# Nanobody variants against a putative ThiamineS protein

A cysteine on a helix is the most distinctive residue of this site on the putative ThiamineS protein from Desulfovibrionaceae. The site also takes in neighbouring strands and loops, which carry both nonpolar and charged side chains. All structures and binding effects described here are computed predictions, and none is an experimental result.

Target sequence: MKIKVICFGHLGVYLSEGIFLEIPEGSSAGDLPACLGFEPEKVAMYFIGEARVEFDHPLTEGDVVKMFPPITGG

Starting nanobody (VHH): ELQLVESGGGLVQAGGSLTVSCAASGFTSGIEAMGWSRQAPGKERELVAMITRGGFKIYADTVEGRFTISRDNAKNTLYLQMNSLKPEDTAMYYCVAARRIDVNIFDNSDNYWGQGTQVTVSG

Computed backbone of the complex, before any changes:
């Protein structure tokens, strides 16, 4: 299945427009960091649309996943 | 040492198709990802596509749906099939091999880079 990922802050300096991934059916949001070369601890929050989702949230074709790093100083 | 040699570039009409190839020779152990970066005159390099050792494929939004990355492990060759080419795709296309998956591959001096193959789209 094909999804789009948008990385915020220092997670995606080059990825400001987002990227498209082809991933296996049955993948979840928490599988994405490894696909991009991130340690899972570097992603604090995942969003699909306006909704925060948990790391085990199943992904579906065409999802747009926003990934945010931990908030520091706040 | 690992060497990367691109081929298959050339002049093509807008709407046309072209396949570029990257032959890898030397030691490939420890390579976690291979991909394509491109640079048009007067512009910064940009990620085009990447494929991981596990077979995951990543595409820039500017090429999604038109370009397909693939790898033949038996031949140690990386391919980029480019369809529906536009004048904006005109660039030098570089093959890149990385010891880590890193979608920000432009300025990483630890990566291996080919010399590039020119793709020019007219029309």
């Amino acid at each position: 299945m094909k999804i789009k990922v948008i990385c915020f802050g220092h997670l995606g300096v080059y990825l400001s427009e987002g990227i498209f991934l082809e991933i296996p059916e049955g993948s979840s949001a928490g599988d994405l960091p490894a696909c991009l070369g991130f340690e899972p601890e570097k992603v604090a929050m995942y969003f699909i649309g306006e909704a925060r989702v948990e790391f085990d949230h199943p992904l579906t074709e065409g999802d747009v996943v926003k990934m945010f790093p931990p908030i520091t100083g706040g | 040492e690992l060497q990367l040699v691109e081929s298959g570039g050339g002049l093509v009409q807008a709407g046309g198709s072209l396949t570029v190839s990257c032959a890898a020779s030397g030691f490939t152990s420890g390579i976690e990802a291979m991909g394509w970066s491109r640079q048009a005159p007067g512009k910064e390099r940009e990620l085009v596509a990447m494929i991981t050792r596990g077979g995951f494929k990543i595409y820039a939004d500017t090429v999604e749906g038109r370009f397909t990355i693939s790898r033949d492990n038996a031949k140690n060759t990386l391919y980029l099939q480019m369809n529906s080419l536009k004048p904006e795709d005109t660039a030098m296309y570089y093959c890149v091999a990385a010891r880590r998956i890193d979608v920000n591959i432009f300025d990483n001096s630890d990566n291996y880079w080919g010399q590039g193959t020119q793709v020019t789209v007219s029309g």

Residues are numbered sequentially along each chain, without an antibody numbering scheme. Each variant is compared with its parent, the best design up to that point.

## 1. N104K

Replacing N104 in the binder's CDR3 with lysine is predicted to impair binding. A short, neutral amide becomes a long, positively charged side chain. Neither design can be placed reliably on the target, so no contact explains the loss, and the starting design stays the parent.

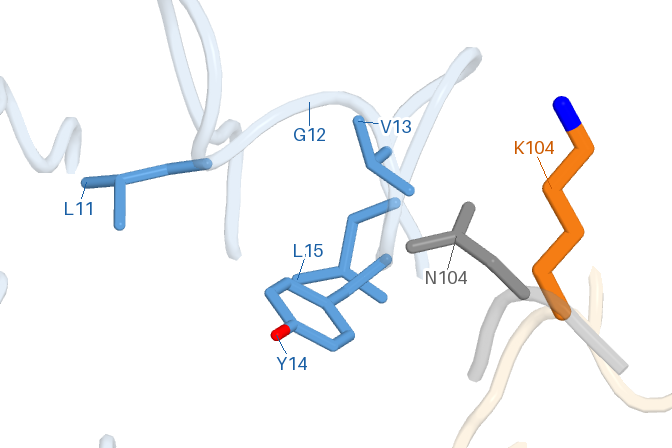
N104K, with the old side chain in gray, the new one in orange and target residues L11 to L15 in blue. Dashes in these pictures mark polar contacts in a single prediction; the text counts only contacts that most of the models share.

## 2. I101P

I101P, also in CDR3, is predicted to be tolerated. The backbone of P101 forms a hydrogen bond with that of target G37, but the parent has no dependable pose for comparison. Proline restricts a loop's flexibility, which brings no evident benefit here, and I101 stays.

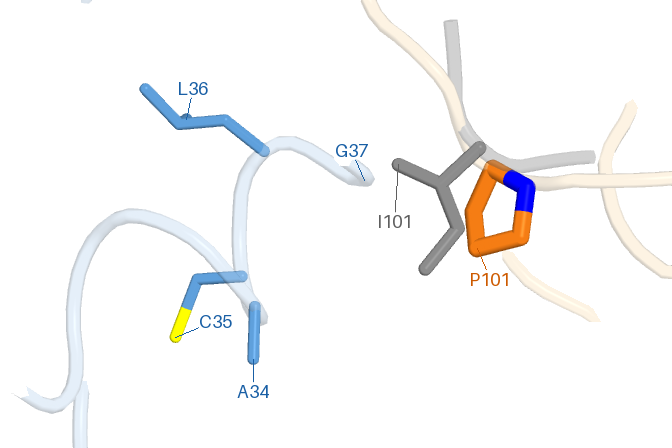
I101P beside target A34, C35, L36 and G37.

## 3. N104W

With tryptophan in place of the binder's N104, predicted affinity falls. Like lysine, it is much larger than asparagine, but the pose remains uncertain and a clash cannot be established. The mutation is dropped.

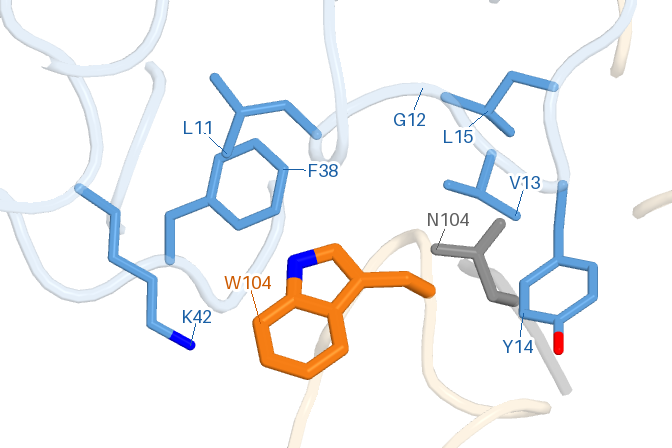
N104W with target L11 to L15, F38 and K42.

## 4. T52L

The predicted effect of T52L, in CDR2, is negative. Leucine removes a hydroxyl group and adds nonpolar bulk. With no trustworthy placement before or after, the cause is unresolved, and T52 is retained.

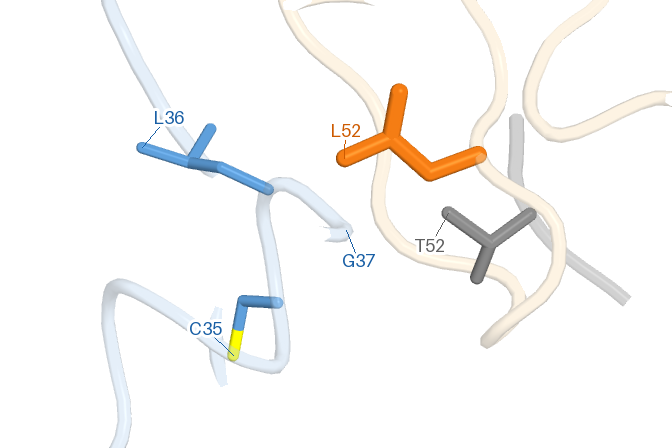
T52L and target C35, L36 and G37.

## 5. F56I

F56I, in CDR2, is predicted to improve binding greatly. The binder now takes a well-defined pose, with I56 resting against target I23, P24 and C35, where the end of a strand meets the helix. A compact, branched side chain probably fits this nonpolar patch better than a broad aromatic ring. This variant becomes the parent.

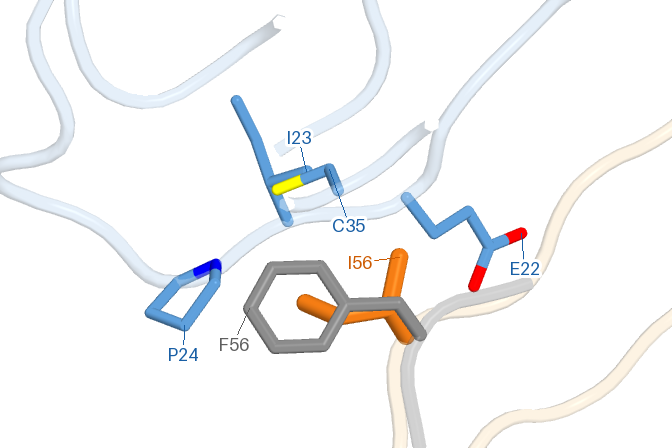
F56I with target E22, I23, P24 and C35.

## 6. D102I

Predicted affinity is essentially unchanged by D102I in CDR3. The aspartate only grazes target L36 and G37, and the isoleucine only grazes target Y14. Elsewhere, binder I56 loses its contact with target P24, while binder V103 and N104 lose their hydrogen bonds to the target backbone at L36 and L11, respectively. The contacts do not show what offsets these losses. D102 stays.

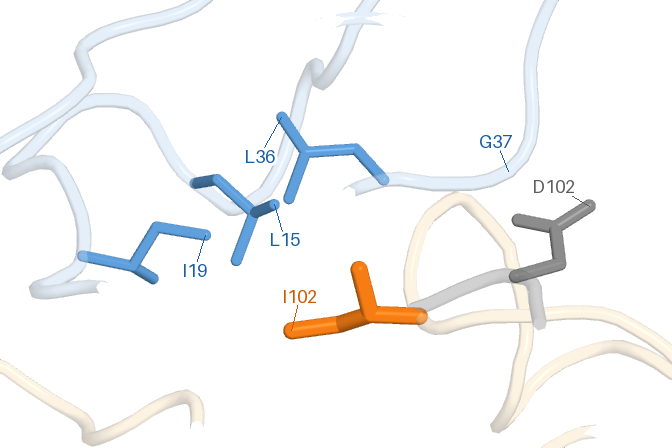
D102I among target L15, I19, L36 and G37.

## 7. I101V

Shortening the binder's I101 to valine is predicted to be tolerated. Both residues lie against target G37, just past the helix, which suggests that isoleucine's extra carbon adds little. The parent is unchanged.

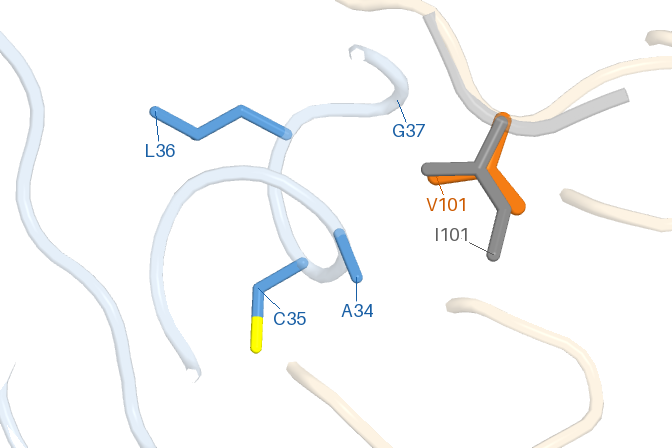
I101V next to target residues A34 to G37.

## 8. I56H

I56H is predicted to be severely damaging. Histidine at this CDR2 position keeps the contact with target P24 but gives up I23 and C35. Binder V103 shifts from target I19 to F38, binder L47 meets target L15, and binder D61 gains a backbone hydrogen bond with target G18, yet these do not compensate. Histidine and phenylalanine both fare much worse than isoleucine, so the patch seems to prefer an aliphatic shape to a flat ring. I56 is kept.

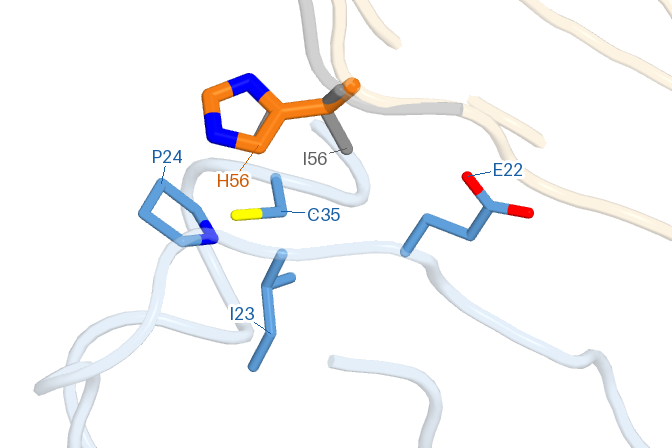
I56H with target E22, I23, P24 and C35.

## 9. A98Q

Predicted affinity rises with A98Q, near the start of CDR3. Neither alanine nor glutamine makes a lasting contact with the target, and the differences appear elsewhere. Binder L47 and I58 now pack against target L15 and L21, respectively, and binder D61 forms a backbone hydrogen bond with target G18, while binder V103 leaves target I19. Glutamine may act indirectly, by altering how the loop sits on the nanobody. The mutation joins F56I in the parent.

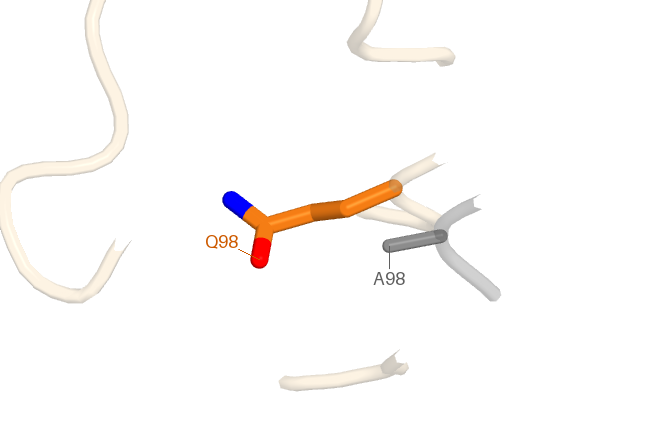
A98Q, with no target residue near enough to be drawn.

## 10. F106Q

The CDR3 mutation F106Q is predicted to be neutral. The phenylalanine lies against target V13 and Y14, whereas glutamine merely brushes Y14. The ring's packing on this target loop therefore appears to contribute little. F106 remains in the parent.

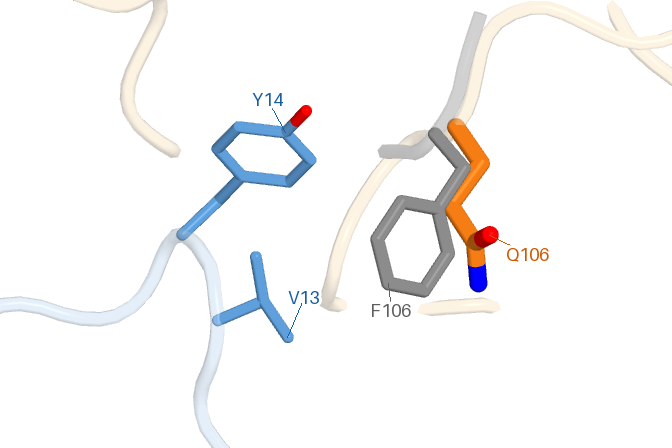
F106Q beside target V13 and Y14.

## 11. V103K

A variant carrying V103K in CDR3 is predicted to bind far worse. Valine nestles among target L15, L36 and F38, and its backbone is hydrogen-bonded to that of L36. Lysine keeps none of this and makes only glancing contact with target G12 and V13.

The disruption spreads: binder N104 loses its hydrogen bonds to target L11 and V13, and binder D61 its bond to target G18, although binder L47 picks up target Y14. The likely cause is the cost of burying a charge in a hydrophobic pocket. V103 is retained.

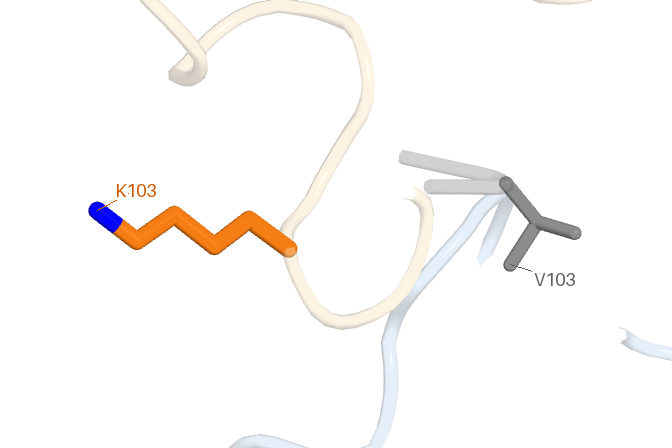
V103K, with the old binder overlaid on the new pose and no target residue close enough to be drawn.

## 12. N104L

N104L leaves predicted binding about where it was. The binder's asparagine forms hydrogen bonds to the target backbone at L11, V13 and Y14, while leucine packs against target L15 and F38 instead. Binder I58 also loses contact with target L21. Nonpolar packing seems able to stand in for the polar bonds, perhaps because leucine is close to asparagine in size. The larger lysine and tryptophan were tested in a different parent, so that comparison is loose. N104 stays.

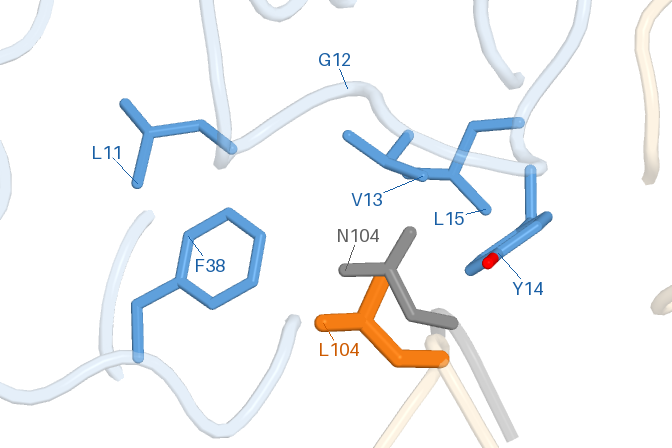
N104L with target L11 to L15 and F38.

## 13. V103Y

Tyrosine at binder position 103 is predicted to impair binding. It preserves the backbone hydrogen bond with target L36 and the contact with L15, but packs against I19 in place of L36 and F38. Binder L47 loses target L15, and binder D61 and N104 lose their hydrogen bonds to target G18 and V13, respectively. The ring is probably too large to sit as valine does, though it disturbs the interface less than lysine. The mutation is not carried forward.

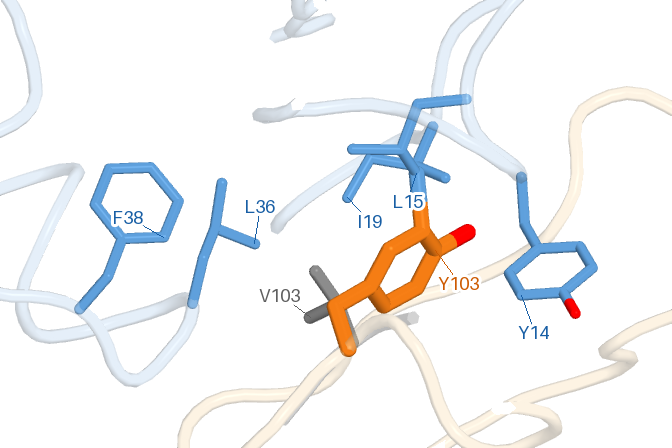
V103Y among target Y14, L15, I19, L36 and F38.

## 14. I101R

I101R has little effect on predicted affinity. In this parent the binder's isoleucine touches target L36 and G37, and arginine retains only G37. Binder D107 gains a hydrogen bond to target Y14, while binder N104 loses those to the backbone of V13 and Y14. With proline, valine and arginine all tolerated, position 101 seems to place few demands on its side chain. The parent keeps isoleucine.

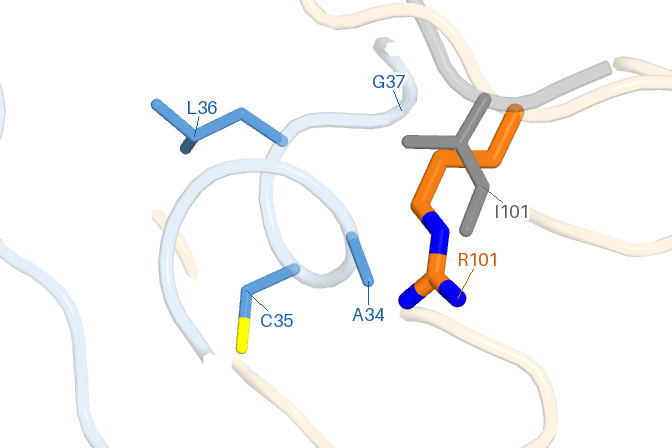
I101R alongside target residues A34 to G37.

## 15. Y59R

In CDR2, Y59R is predicted to be tolerated. The backbone hydrogen bond to F20 on the target strand survives. Arginine adds a salt bridge with target E22 but also comes close to the positive charge of target K2, and these effects may cancel. In addition, binder I58 loses target L21, and binder N104 loses its hydrogen bonds to target V13 and Y14. Y59 stays.

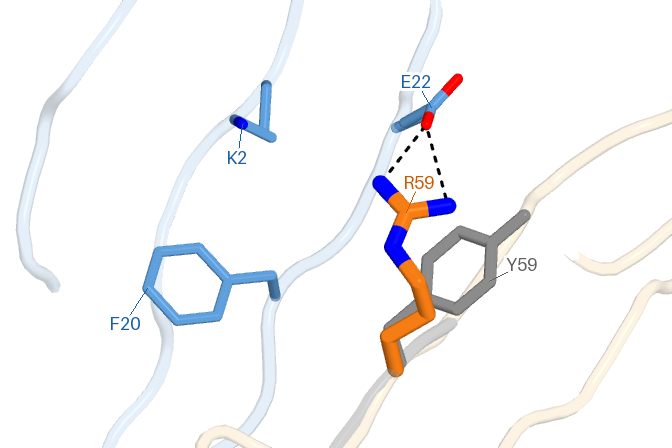
Y59R with target K2, F20 and E22.

## 16. D107R

Reversing a CDR3 charge with D107R is predicted to be advantageous. The aspartate has no persistent target contact, and arginine only skims target H10 and Y14. Binder Y59 gains packing against target E22, while binder D61 and N104 lose their hydrogen bonds to target G18 and Y14, respectively. These contacts do not readily explain the gain. The target is acidic overall, so longer-range attraction is one possibility. This variant becomes the parent.

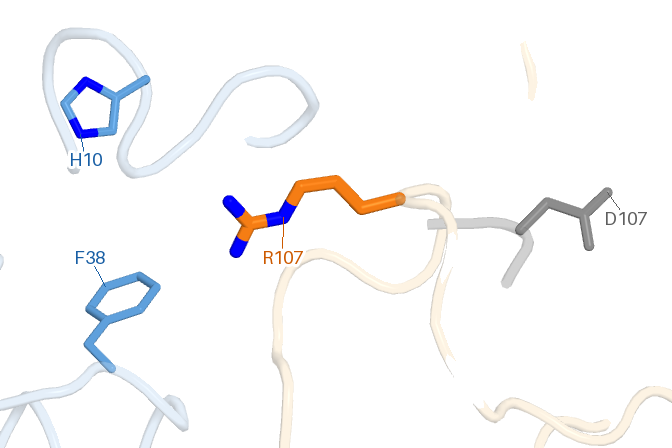
D107R with target H10 and F38, shown with the old binder overlaid on the new pose.

## 17. Y59R

Made in the parent that carries R107, Y59R is predicted to be damaging. Tyrosine now packs against target E22 as well as bonding to the backbone of F20. Arginine keeps both contacts and again forms a salt bridge with E22 while lying near target K2. Since tyrosine already engages E22, arginine may add too little to offset the repulsion. A mutation that is neutral in one background can thus be costly in another, and Y59 is kept.

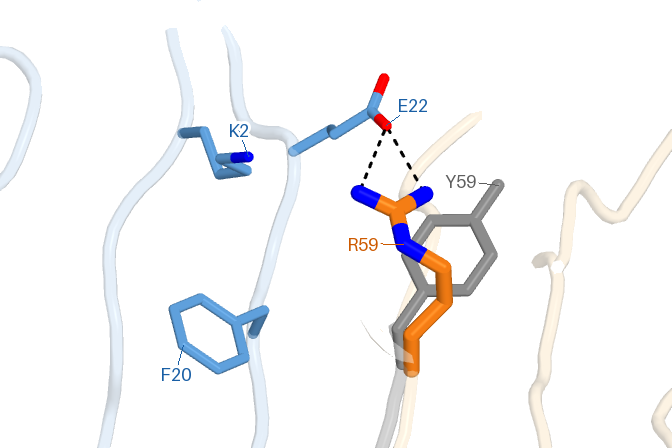
Y59R in the R107 background, with target K2, F20 and E22.

## 18. I58T

Predicted affinity falls with I58T in CDR2. Isoleucine spans I19 and L21 on the target strand, whereas threonine reaches only I19. The smaller, more polar side chain probably covers this hydrophobic face less well, and I58 is retained.

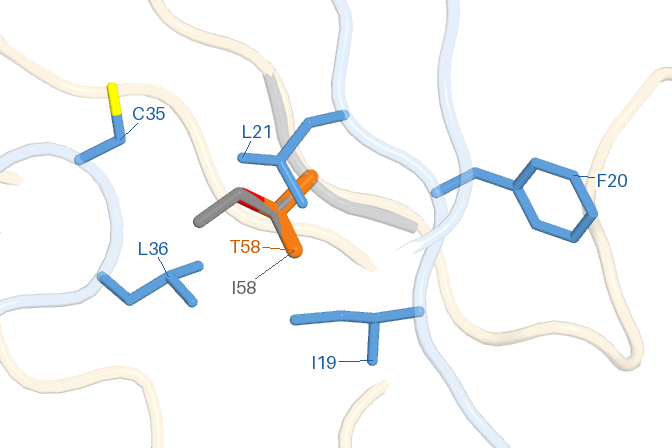
I58T with target I19, F20, L21, C35 and L36.

## The best design

The best design of the series carries F56I, A98Q and D107R. It is predicted to bind far better than the starting nanobody, and its interface is modelled with confidence.

Final sequence: ELQLVESGGGLVQAGGSLTVSCAASGFTSGIEAMGWSRQAPGKERELVAMITRGGIKIYADTVEGRFTISRDNAKNTLYLQMNSLKPEDTAMYYCVAQRRIDVNIFRNSDNYWGQGTQVTVSG

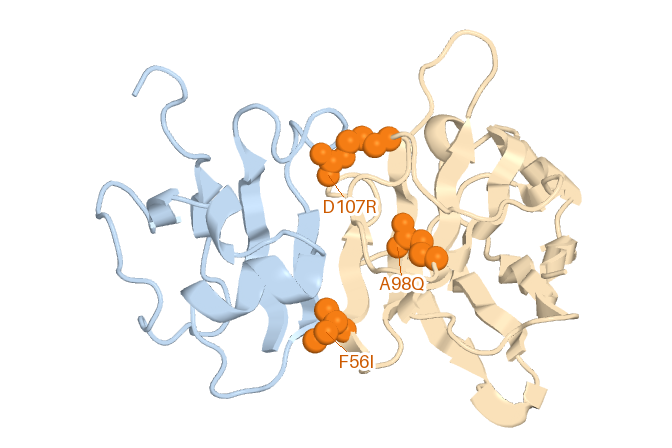
The whole final complex, with the target in pale blue, the binder in pale orange and the side chains that differ from the start as orange spheres.

## What this target wants from a binder

The predictions favor branched aliphatic side chains on the target's hydrophobic patches. Binder I56 sits against target I23, P24 and C35, binder I58 against target I19 and L21, and binder V103 against target L15, L36 and F38. Backbone hydrogen bonds accompany this packing, joining binder K57, Y59 and V103 to target E22, F20 and L36, respectively. In the binder's framework, D61 and E64 form salt bridges with target K4 and K2, although D61 also lies near the like charge of target E17, and no variant tests either position.

Glutamine at binder position 98 and arginine at 107 are also favored despite making little or no direct contact. Positions 101, 102 and 106 accept the substitutions tried, and 104 accepts either asparagine for hydrogen bonding or leucine for packing.

The predictions argue most strongly against phenylalanine or histidine at binder position 56 and lysine at 103. They also disfavor tyrosine at 103, threonine at 58 and, once R107 is present, arginine at 59. Leucine at 52 and lysine or tryptophan at 104 are disfavored too, though they were tried only in the starting design, whose pose is uncertain.